The target is a bacterial gamma-glutamylcyclotransferase family protein.

Target sequence: MALVFVYGTLLRGERNHALLGRASFGGEGRTLPAFELAHMGAYPALVAGGRVAVSGEVWDVDAATLASIDELEEVPTLYQRKRIPLEDGRVVETYLMPSESTTGARRIESGDWKRRAD

Starting nanobody binder, numbered sequentially along its chain: QVQLVESGGGLVRTGGSLRLSCAASGSASGISRTKWYRQAPGLQREWIATIYFNGKTEYASSVEGRFTGSRENEETVYLYLNNLEPEDTAVYYCEVRKPKTLPNYWGQGTQVTVSS

In silico complex, binder last:
Amino acid sequence: MALVFVYGTLLRGERNHALLGRASFGGEGRTLPAFELAHMGAYPALVAGGRVAVSGEVWDVDAATLASIDELEEVPTLYQRKRIPLEDGRVVETYLMPSESTTGARRIESGDWKRRAD
Amino acid sequence: QVQLVESGGGLVRTGGSLRLSCAASGSASGISRTKWYRQAPGLQREWIATIYFNGKTEYASSVEGRFTGSRENEETVYLYLNNLEPEDTAVYYCEVRKPKTLPNYWGQGTQVTVSS
């Protein structure tokens, strides 16, 4: 079992949420204000470095579900899975995109994918 | 929404070579990677290669060193099949995905037949 922080298309109400299957919801979460959230068009990318706290959800997933998420995220070529602390002190798995892959992409200053149109 | 067409299959003698292509059309921009699979009669579909948008490639051990993938552009990927053996006889399929998008898109396949 692993705690995964999701912040984009895997959130409840977003198009890939069903991939989490039987996972247990571990509540909402927020990163430390040490990131950027890039708008890649149909999906976001979490980028290390910066001053944004990113909002999302924590899900407790089994090994098979974690592997399915890694495949969706095209690990390691598109995203890299890394462990980060959240504001509340939980250490979670999440998916970061290298900064150079996000060149030219708009930043979502709210840190909240669901508010991307604001 | 994405339409895929494989081509380049055919009949070839043992030791021969073929170039397969996977051509995407429709809403084909933004494809992050193309996978190649093959299916011999009576067997399960087998993954053989992945070609990523950045040109990185991965291969199944059964074909590594003999097959080479390359990306020509956003819509077209090639798979070069070298030193073909009768065991390589199969229908070859490509499969693509846009980032963070399900389901995947598949082509109808191209037949490769390797005669002894």
């Amino acid at each position: 079992m692993a705690l995964v922080f999701v912040y984009g298309t895997l959130l409840r109400g977003e198009r890939n949420h069903a991939l989490l299957g039987r996972a247990s919801f571990g509540g909402e979460g927020r990163t430390l204000p040490a990131f950027e959230l890039a708008h890649m068009g149909a999906y976001p990318a979490l980028v290390a470095g910066g001053r944004v706290a990113v909002s999302g959800e924590v899900w407790d997933v089994d090994a098979a579900t974690l592997a399915s998420i890694d495949e969706l995220e095209e690990v390691p070529t598109l995203y890299q899975r890394k462990r980060i602390p959240l504001e509340d002190g939980r250490v979670v798995e999440t998916y970061l995109m290298p900064s150079e892959s996000t060149t030219g992409a708009r930043r979502i200053e709210s840190g909240d994918w669901k508010r991307r149109a604001d | 929404q994405v339409q895929l067409v494989e081509s380049g299959g055919g009949l070839v003698r043992t030791g021969g070579s073929l170039r397969l292509s996977c051509a995407a059309s429709g809403s084909a921009s933004g494809i992050s990677r193309t996978k190649w699979y093959r299916q011999a009669p009576g067997l399960q579909r087998e993954w053989i290669a992945t070609i990523y948008f950045n040109g990185k490639t991965e291969y199944a051990s059964s074909v590594e060193g003999r097959f080479t993938g390359s990306r020509e552009n956003e819509e077209t990927v090639y798979l070069y099949l070298n030193n073909l053996e009768p065991e390589d006889t199969a229908v070859y399929y490509c499969e693509v995905r846009k980032p963070k998008t399900l389901p995947n898109y598949w082509g109808q396949g191209t037949q490769v037949t390797v005669s002894s």

All structures and binding effects below are predicted by computation, and none is measured in the laboratory.

## Candidate 1

In the binder, Lys56 rests against target Thr77, and Thr101 grazes target Arg15. Binder Lys100 meets target Tyr43, forms a salt bridge with Glu73, and makes backbone hydrogen bonds to Arg15 and Asn16. What follows from changing lysine 56 to valine, lysine 100 to tryptophan and threonine 101 to tyrosine?

The combination is predicted to be deleterious, so the starting design remains the parent, the best design so far. No reliable binding pose emerges. Losing the charge that pairs with target Glu73 may contribute, though no substitution is tested alone.

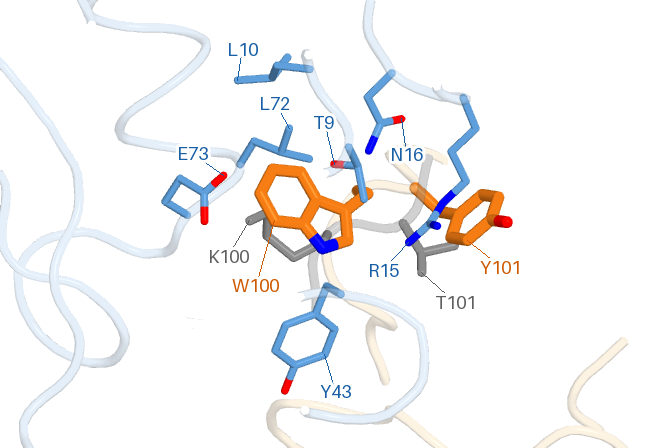
Lysine 100 to tryptophan and threonine 101 to tyrosine near target Arg15, Tyr43 and Glu73, with old side chains gray, new ones orange and target residues blue. Here and below, any dashes link polar atoms that lie close in one sampled model; a bond that most other predictions lack is treated as absent in the text.

## Candidate 2

Binder Arg33 only brushes target Glu74, while binder Arg97 forms a salt bridge with target Glu71. How does the design fare with arginine 33 to lysine and arginine 97 to tyrosine?

A deleterious effect is predicted, and the parent stays. The complex cannot be modelled with confidence. Lysine preserves a positive charge but tyrosine does not, making the loss of the Glu71 pairing a plausible cause.

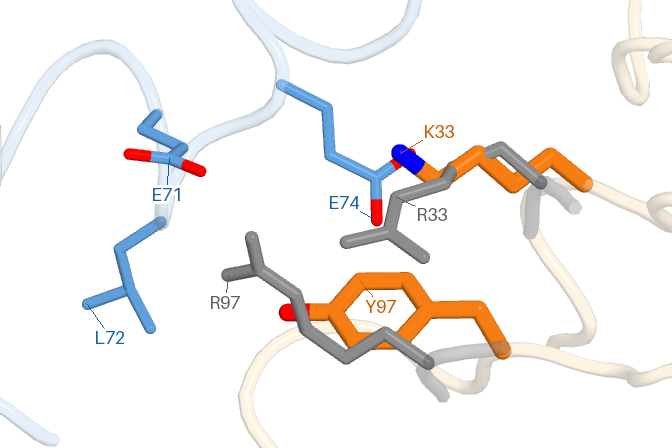
Arginine 97 to tyrosine and arginine 33 to lysine beside target Glu71, Leu72 and Glu74.

## Candidate 3

Binder Ser32 hydrogen-bonds to target Glu74, Tyr52 lies against target Thr77, and Arg97 pairs with target Glu71. What do serine 32 to asparagine, tyrosine 52 to threonine and arginine 97 to lysine do together?

They are predicted to be deleterious and are dropped. The binder's placement becomes uncertain. Keeping a positive charge at position 97 is not enough in this combination, perhaps because arginine's shape matters or because the other substitutions disturb their own contacts.

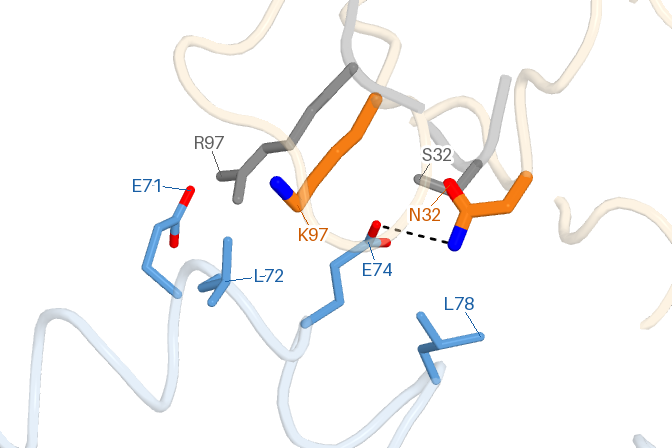
Arginine 97 to lysine and serine 32 to asparagine near target Glu71 and Glu74.

## Candidate 4

Binder Ala28, in CDR1, has no consistent target contact, and Thr101, in CDR3, just reaches target Arg15. What is the effect of alanine 28 to serine with threonine 101 to glutamate?

The pair is predicted to be strongly beneficial, and this candidate becomes the parent. Binder Ser28 still has no steady partner, while Glu101 lightly touches target Arg15 and Leu72. Binder Arg97 gains contact with target Glu74, but Lys35 loses its salt bridge to target Glu71 and Pro99 its packing against target Leu78. Attraction between the new glutamate and Arg15 may help, although the contacts do not explain so large a gain.

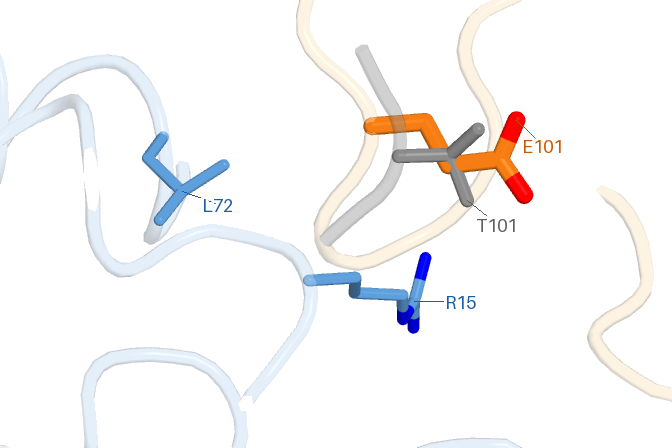
Threonine 101 to glutamate beside target Arg15 and Leu72.

## Candidate 5

Binder Lys100 now sits among target Thr9, Tyr43 and Tyr79, keeping its salt bridge to Glu73 and backbone bond to Asn16. Binder Glu101 skims target Arg15 and Leu72. What comes of lysine 100 to glycine and glutamate 101 to threonine?

The prediction is strongly deleterious, leaving the parent unchanged. No dependable pose is found. The candidate removes a well-surrounded side chain and reverses one of the previous substitutions, and either could be costly.

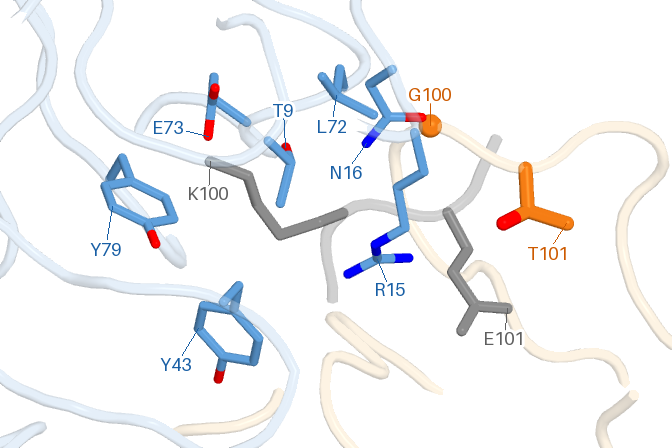
Lysine 100 to glycine and glutamate 101 to threonine, laid onto the parent's pose near target Arg15, Tyr43 and Glu73.

## Candidate 6

Binder Ser29 grazes target Ala42, Pro99 leans on target Tyr43, and Asn104 has no regular partner. How do serine 29 to threonine, proline 99 to valine and asparagine 104 to arginine affect the design?

This set is predicted to be strongly deleterious and is not kept. Binder Val99 reaches target Tyr43 and Leu78, while Thr29 and Arg104 make no lasting contact. Packing disappears between binder Asn54 and target Thr77, and between binder Arg97 and target Glu74. These modest shifts leave the size of the decline unexplained.

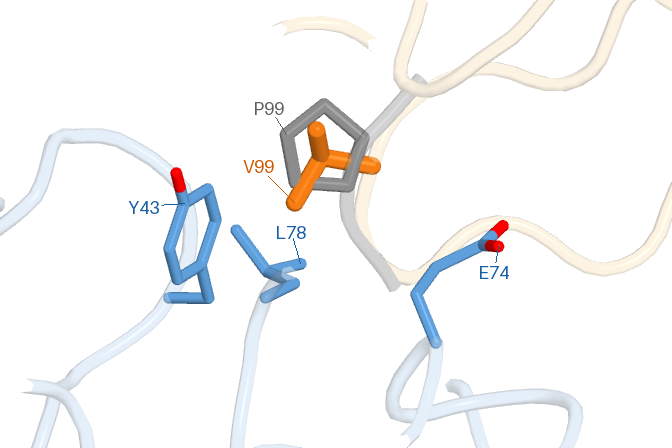
Proline 99 to valine near target Tyr43, Glu74 and Leu78.

## Candidate 7

Binder Ser29 and Lys98 lightly touch target Ala42 and Glu74, respectively, and Pro99 rests on target Tyr43. What happens with serine 29 to threonine, lysine 98 to phenylalanine and proline 99 to valine?

The predicted effect is beneficial, and all three pass into the new parent. Binder Thr29 meets target Tyr43, Val99 spans target Tyr43 and Leu78, and Phe98 only brushes target Glu74. Binder Phe53 gains target Ser101, while Lys100 loses target Thr9. The two packing losses of candidate 6 recur, so they are unlikely to explain that result alone. Fuller packing around Tyr43 may help here, but the value of the shared substitutions seems to depend on context.

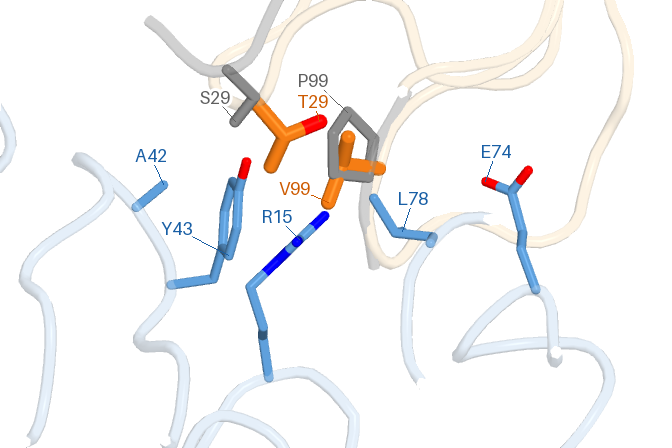
Proline 99 to valine and serine 29 to threonine near target Ala42, Tyr43 and Leu78.

## Candidate 8

Binder Ser32 hydrogen-bonds to target Glu74, Asn54 skims target Thr77, and Val99 covers target Tyr43 and Leu78. Where do serine 32 to tyrosine, asparagine 54 to leucine and valine 99 to leucine lead?

They are predicted to be strongly deleterious, and the parent stands. Binder Tyr32 lies against target Glu74 and Leu78 and hydrogen-bonds to Thr77. Binder Leu99 keeps valine's partners, Leu54 grazes target Ser101, and Arg33 and Arg97 gain salt bridges to target Glu74. However, binder Tyr52 loses target Thr77 and Phe53 loses target Ser101, suggesting that the added bulk displaces CDR2.

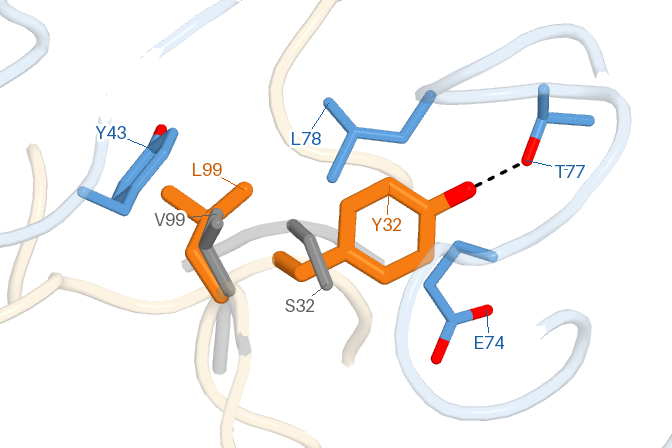
Valine 99 to leucine and serine 32 to tyrosine among target Tyr43, Glu74, Thr77 and Leu78.

## Candidate 9

In the parent, Val99 contacts target Tyr43 and Leu78, while Lys100 and Glu101 form salt bridges with target Glu73 and Arg15, respectively. What results from valine 99 to lysine, lysine 100 to histidine and glutamate 101 to valine?

A strongly deleterious change is predicted, and the candidate is set aside. Its pose is unresolved. It probably sacrifices both charge pairs while placing a charge against a hydrophobic patch.

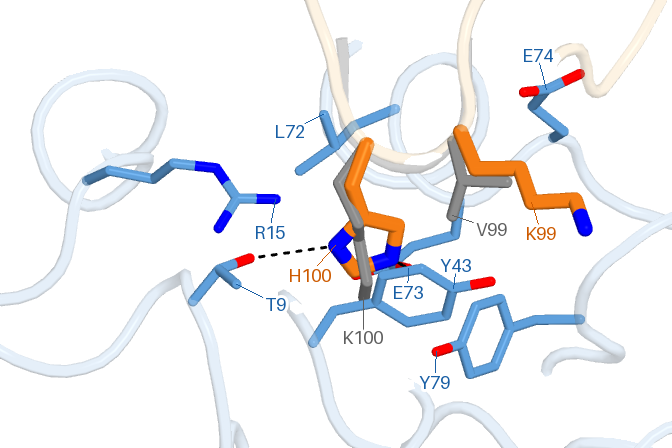
Lysine 100 to histidine and valine 99 to lysine near target Tyr43, Glu73 and Tyr79.

## Candidate 10

Binder Thr29 touches target Tyr43, Ser32 hydrogen-bonds to target Glu74, and Tyr52 rests on target Thr77. How does the parent respond to threonine 29 to tyrosine, serine 32 to threonine and tyrosine 52 to phenylalanine?

The substitutions are predicted to be deleterious and are not carried forward. Binder Tyr29 hydrogen-bonds to target Arg15 and packs against it, Ala42 and Tyr43. Binder Thr32 keeps the hydrogen bond and, like Arg33, adds packing against target Glu74. Binder Phe52 retains target Thr77, but Phe53 loses target Ser101. With contacts mostly gained, the reason is unclear.

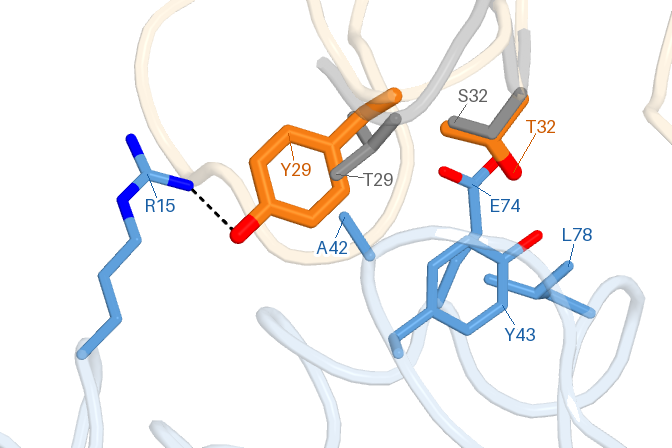
Threonine 29 to tyrosine and serine 32 to threonine near target Arg15, Tyr43 and Glu74.

## Candidate 11

Binder Asn54 makes glancing contact with target Thr77, and Asn104 has no steady partner. What about asparagine 54 to serine with asparagine 104 to arginine?

This candidate is predicted to be beneficial and takes over as parent. Binder Ser54 has no consistent contact, Arg104 forms a salt bridge with target Glu71, and Arg97 regains target Glu74. Extra positive charge beside these acidic residues is a plausible reason. Still, Ser54 may contribute, and Arg104 makes no such bridge in candidate 6.

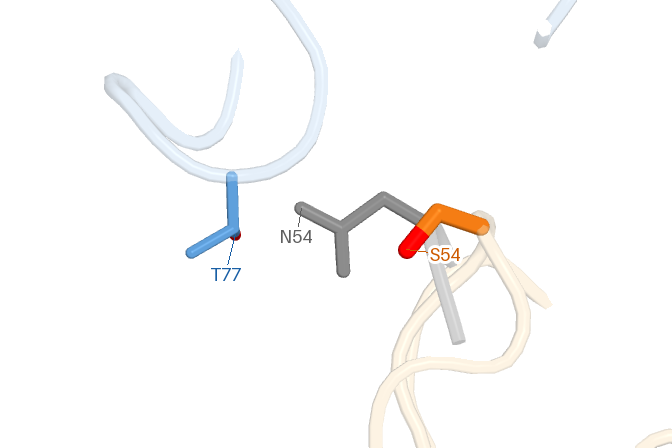
Asparagine 54 to serine beside target Thr77.

## Candidate 12

Binder Arg33 brushes target Glu74, and Val99 lies across target Tyr43 and Leu78. What is the effect of arginine 33 to serine and valine 99 to alanine?

The pair is predicted to be neutral, so the parent is retained. Binder Ser33 hydrogen-bonds to target Glu74, Ala99 keeps target Tyr43 but loses Leu78, and binder Lys100 regains target Thr9. Small gains and losses may cancel.

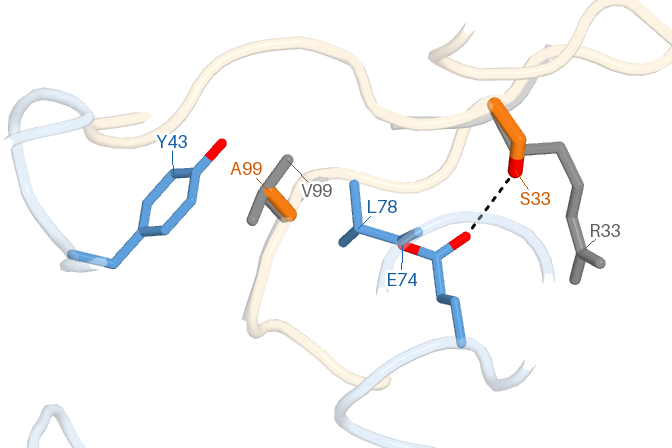
Valine 99 to alanine and arginine 33 to serine near target Tyr43, Glu74 and Leu78.

## Candidate 13

Binder Lys100 pairs with target Glu73 beside Tyr43 and Tyr79, with a backbone bond to Asn16. Binder Leu102 rests against target Glu71 and Leu72. How do lysine 100 to tyrosine and leucine 102 to tyrosine fare?

Together they are predicted to be strongly deleterious and are discarded. Binder Tyr100 packs extensively in lysine's site and hydrogen-bonds to target Glu73 and Tyr79. Binder Tyr102 keeps leucine's partners and bonds to the backbone of target Ser68, while Phe53 gains target Met40. Yet the Glu73 salt bridge is gone, as is the one from binder Arg97 to target Glu71. Added packing apparently cannot replace these charge pairs.

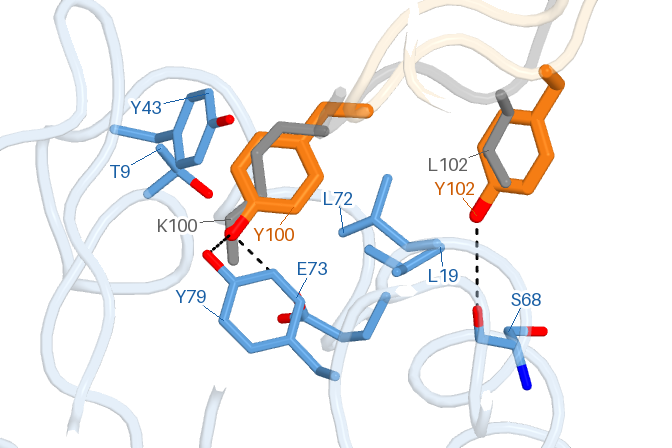
Lysine 100 to tyrosine and leucine 102 to tyrosine near target Ser68, Leu72, Glu73 and Tyr79.

## Candidate 14

Binder Val99 contacts target Tyr43 and Leu78, and Leu102 contacts target Glu71 and Leu72. What follows from valine 99 to arginine and leucine 102 to phenylalanine?

The parent stays, as the predicted effect is strongly deleterious. Both positions keep their partners, with binder Arg99 adding a hydrogen bond to target Tyr43 and Phe102 reaching target Leu19. Binder Phe53 loses target Ser101. A charge on a hydrophobic patch, or excess bulk at either position, may outweigh the additions.

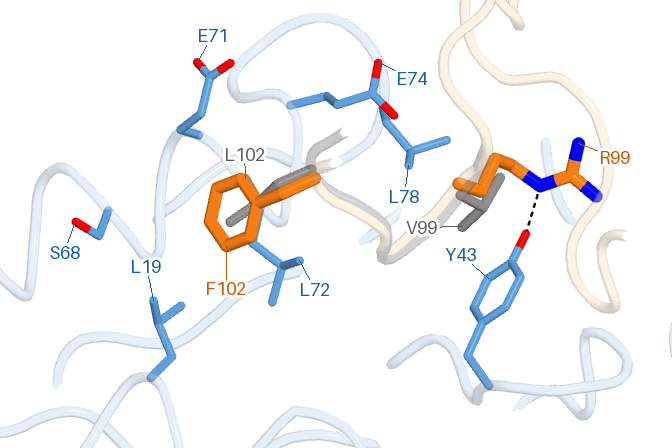
Valine 99 to arginine and leucine 102 to phenylalanine near target Leu19, Tyr43, Leu72 and Leu78.

## Candidate 15

Binder Val99 sits on target Tyr43 and Leu78, next to binder Lys100 and its salt bridge to target Glu73. What do valine 99 to proline and lysine 100 to glycine bring?

They are predicted to be deleterious, and neither is adopted. Binder Pro99 keeps valine's partners, and Ser32 gains target Leu78. Binder Gly100 offers only backbone hydrogen bonds to target Arg15 and Asn16, and binder Glu101 loses its bridge to Arg15. Since proline preserves the packing, the missing lysine is the likelier cause.

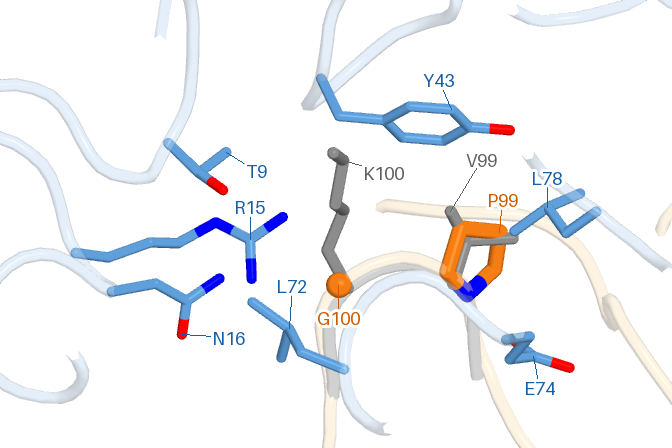
Lysine 100 to glycine and valine 99 to proline near target Arg15, Asn16, Tyr43 and Leu78.

## Candidate 16

Binder Glu101 pairs with target Arg15, and Leu102 lies against target Glu71 and Leu72. What happens on changing glutamate 101 to glycine and leucine 102 to glutamine?

The result is predicted to be strongly deleterious, so the parent continues. No trustworthy pose is obtained. Removing a charge pair while making its hydrophobic neighbor polar probably loosens this stretch of CDR3.

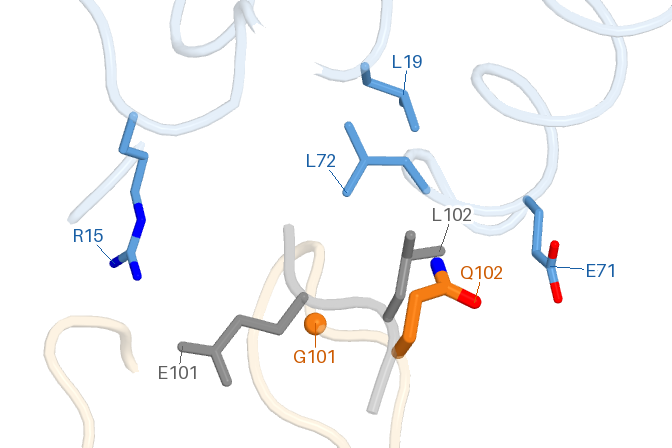
Leucine 102 to glutamine and glutamate 101 to glycine near target Arg15, Glu71 and Leu72.

## Candidate 17

Binder Arg33 grazes target Glu74, while Glu101 forms its salt bridge with target Arg15. How does the design respond to arginine 33 to proline and glutamate 101 to aspartate?

A strongly deleterious effect is predicted, and the parent is kept. The binding geometry is uncertain. Aspartate may be too short to reach Arg15 well, or proline may distort CDR1, and this candidate cannot separate the two.

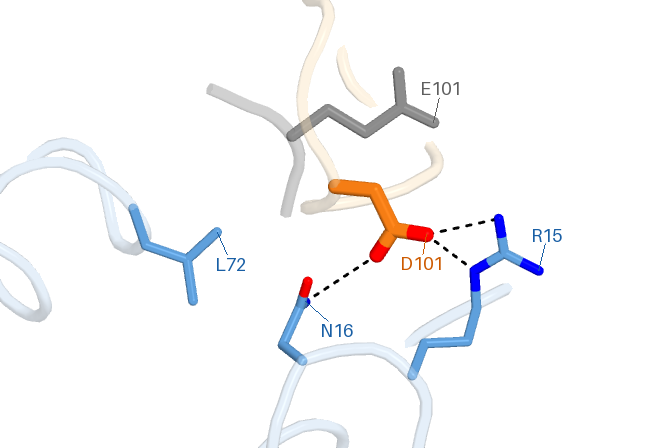
Glutamate 101 to aspartate beside target Arg15, Asn16 and Leu72.

## What the predictions favor

Candidate 11 is the best design overall, with a large predicted improvement over the start. It combines the substitutions of candidates 4, 7 and 11, giving binder Ser28, Thr29, Ser54, Phe98, Val99, Glu101 and Arg104, and its interface is modelled with confidence.

Final sequence: QVQLVESGGGLVRTGGSLRLSCAASGSSTGISRTKWYRQAPGLQREWIATIYFSGKTEYASSVEGRFTGSRENEETVYLYLNNLEPEDTAVYYCEVRFVKELPRYWGQGTQVTVSS

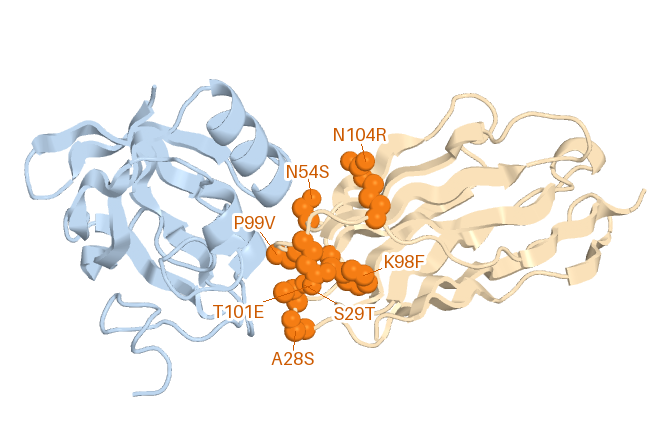
The whole final complex, with the target pale blue, the binder pale orange and side chains that differ from the start as orange spheres.

The predictions favor a CDR3 that complements the target's charges: arginines at 97 and 104 for target Glu71, lysine at 100 for target Glu73, and glutamate at 101 for target Arg15. Between them, modest hydrophobic side chains appear to suit the surface, with valine at 99 against target Tyr43 and Leu78, and leucine at 102 against target Leu72. Alanine at 99 also seems tolerated. Support comes from small polar binder residues, Thr29 at target Tyr43 and Ser32 at target Glu74, and from aromatic ones, Tyr52 at target Thr77 and Phe53 at target Leu78 and Ser101.

Because the substitutions come in groups, these preferences are inferences. Every candidate that replaces binder Arg97, Lys100, Glu101 or Leu102 is predicted to be deleterious, as is every one that enlarges Ser32 or puts leucine, lysine or arginine at 99. The predictions thus favor preserving the charge pairs and avoiding extra bulk at these positions, even where a larger side chain adds contacts.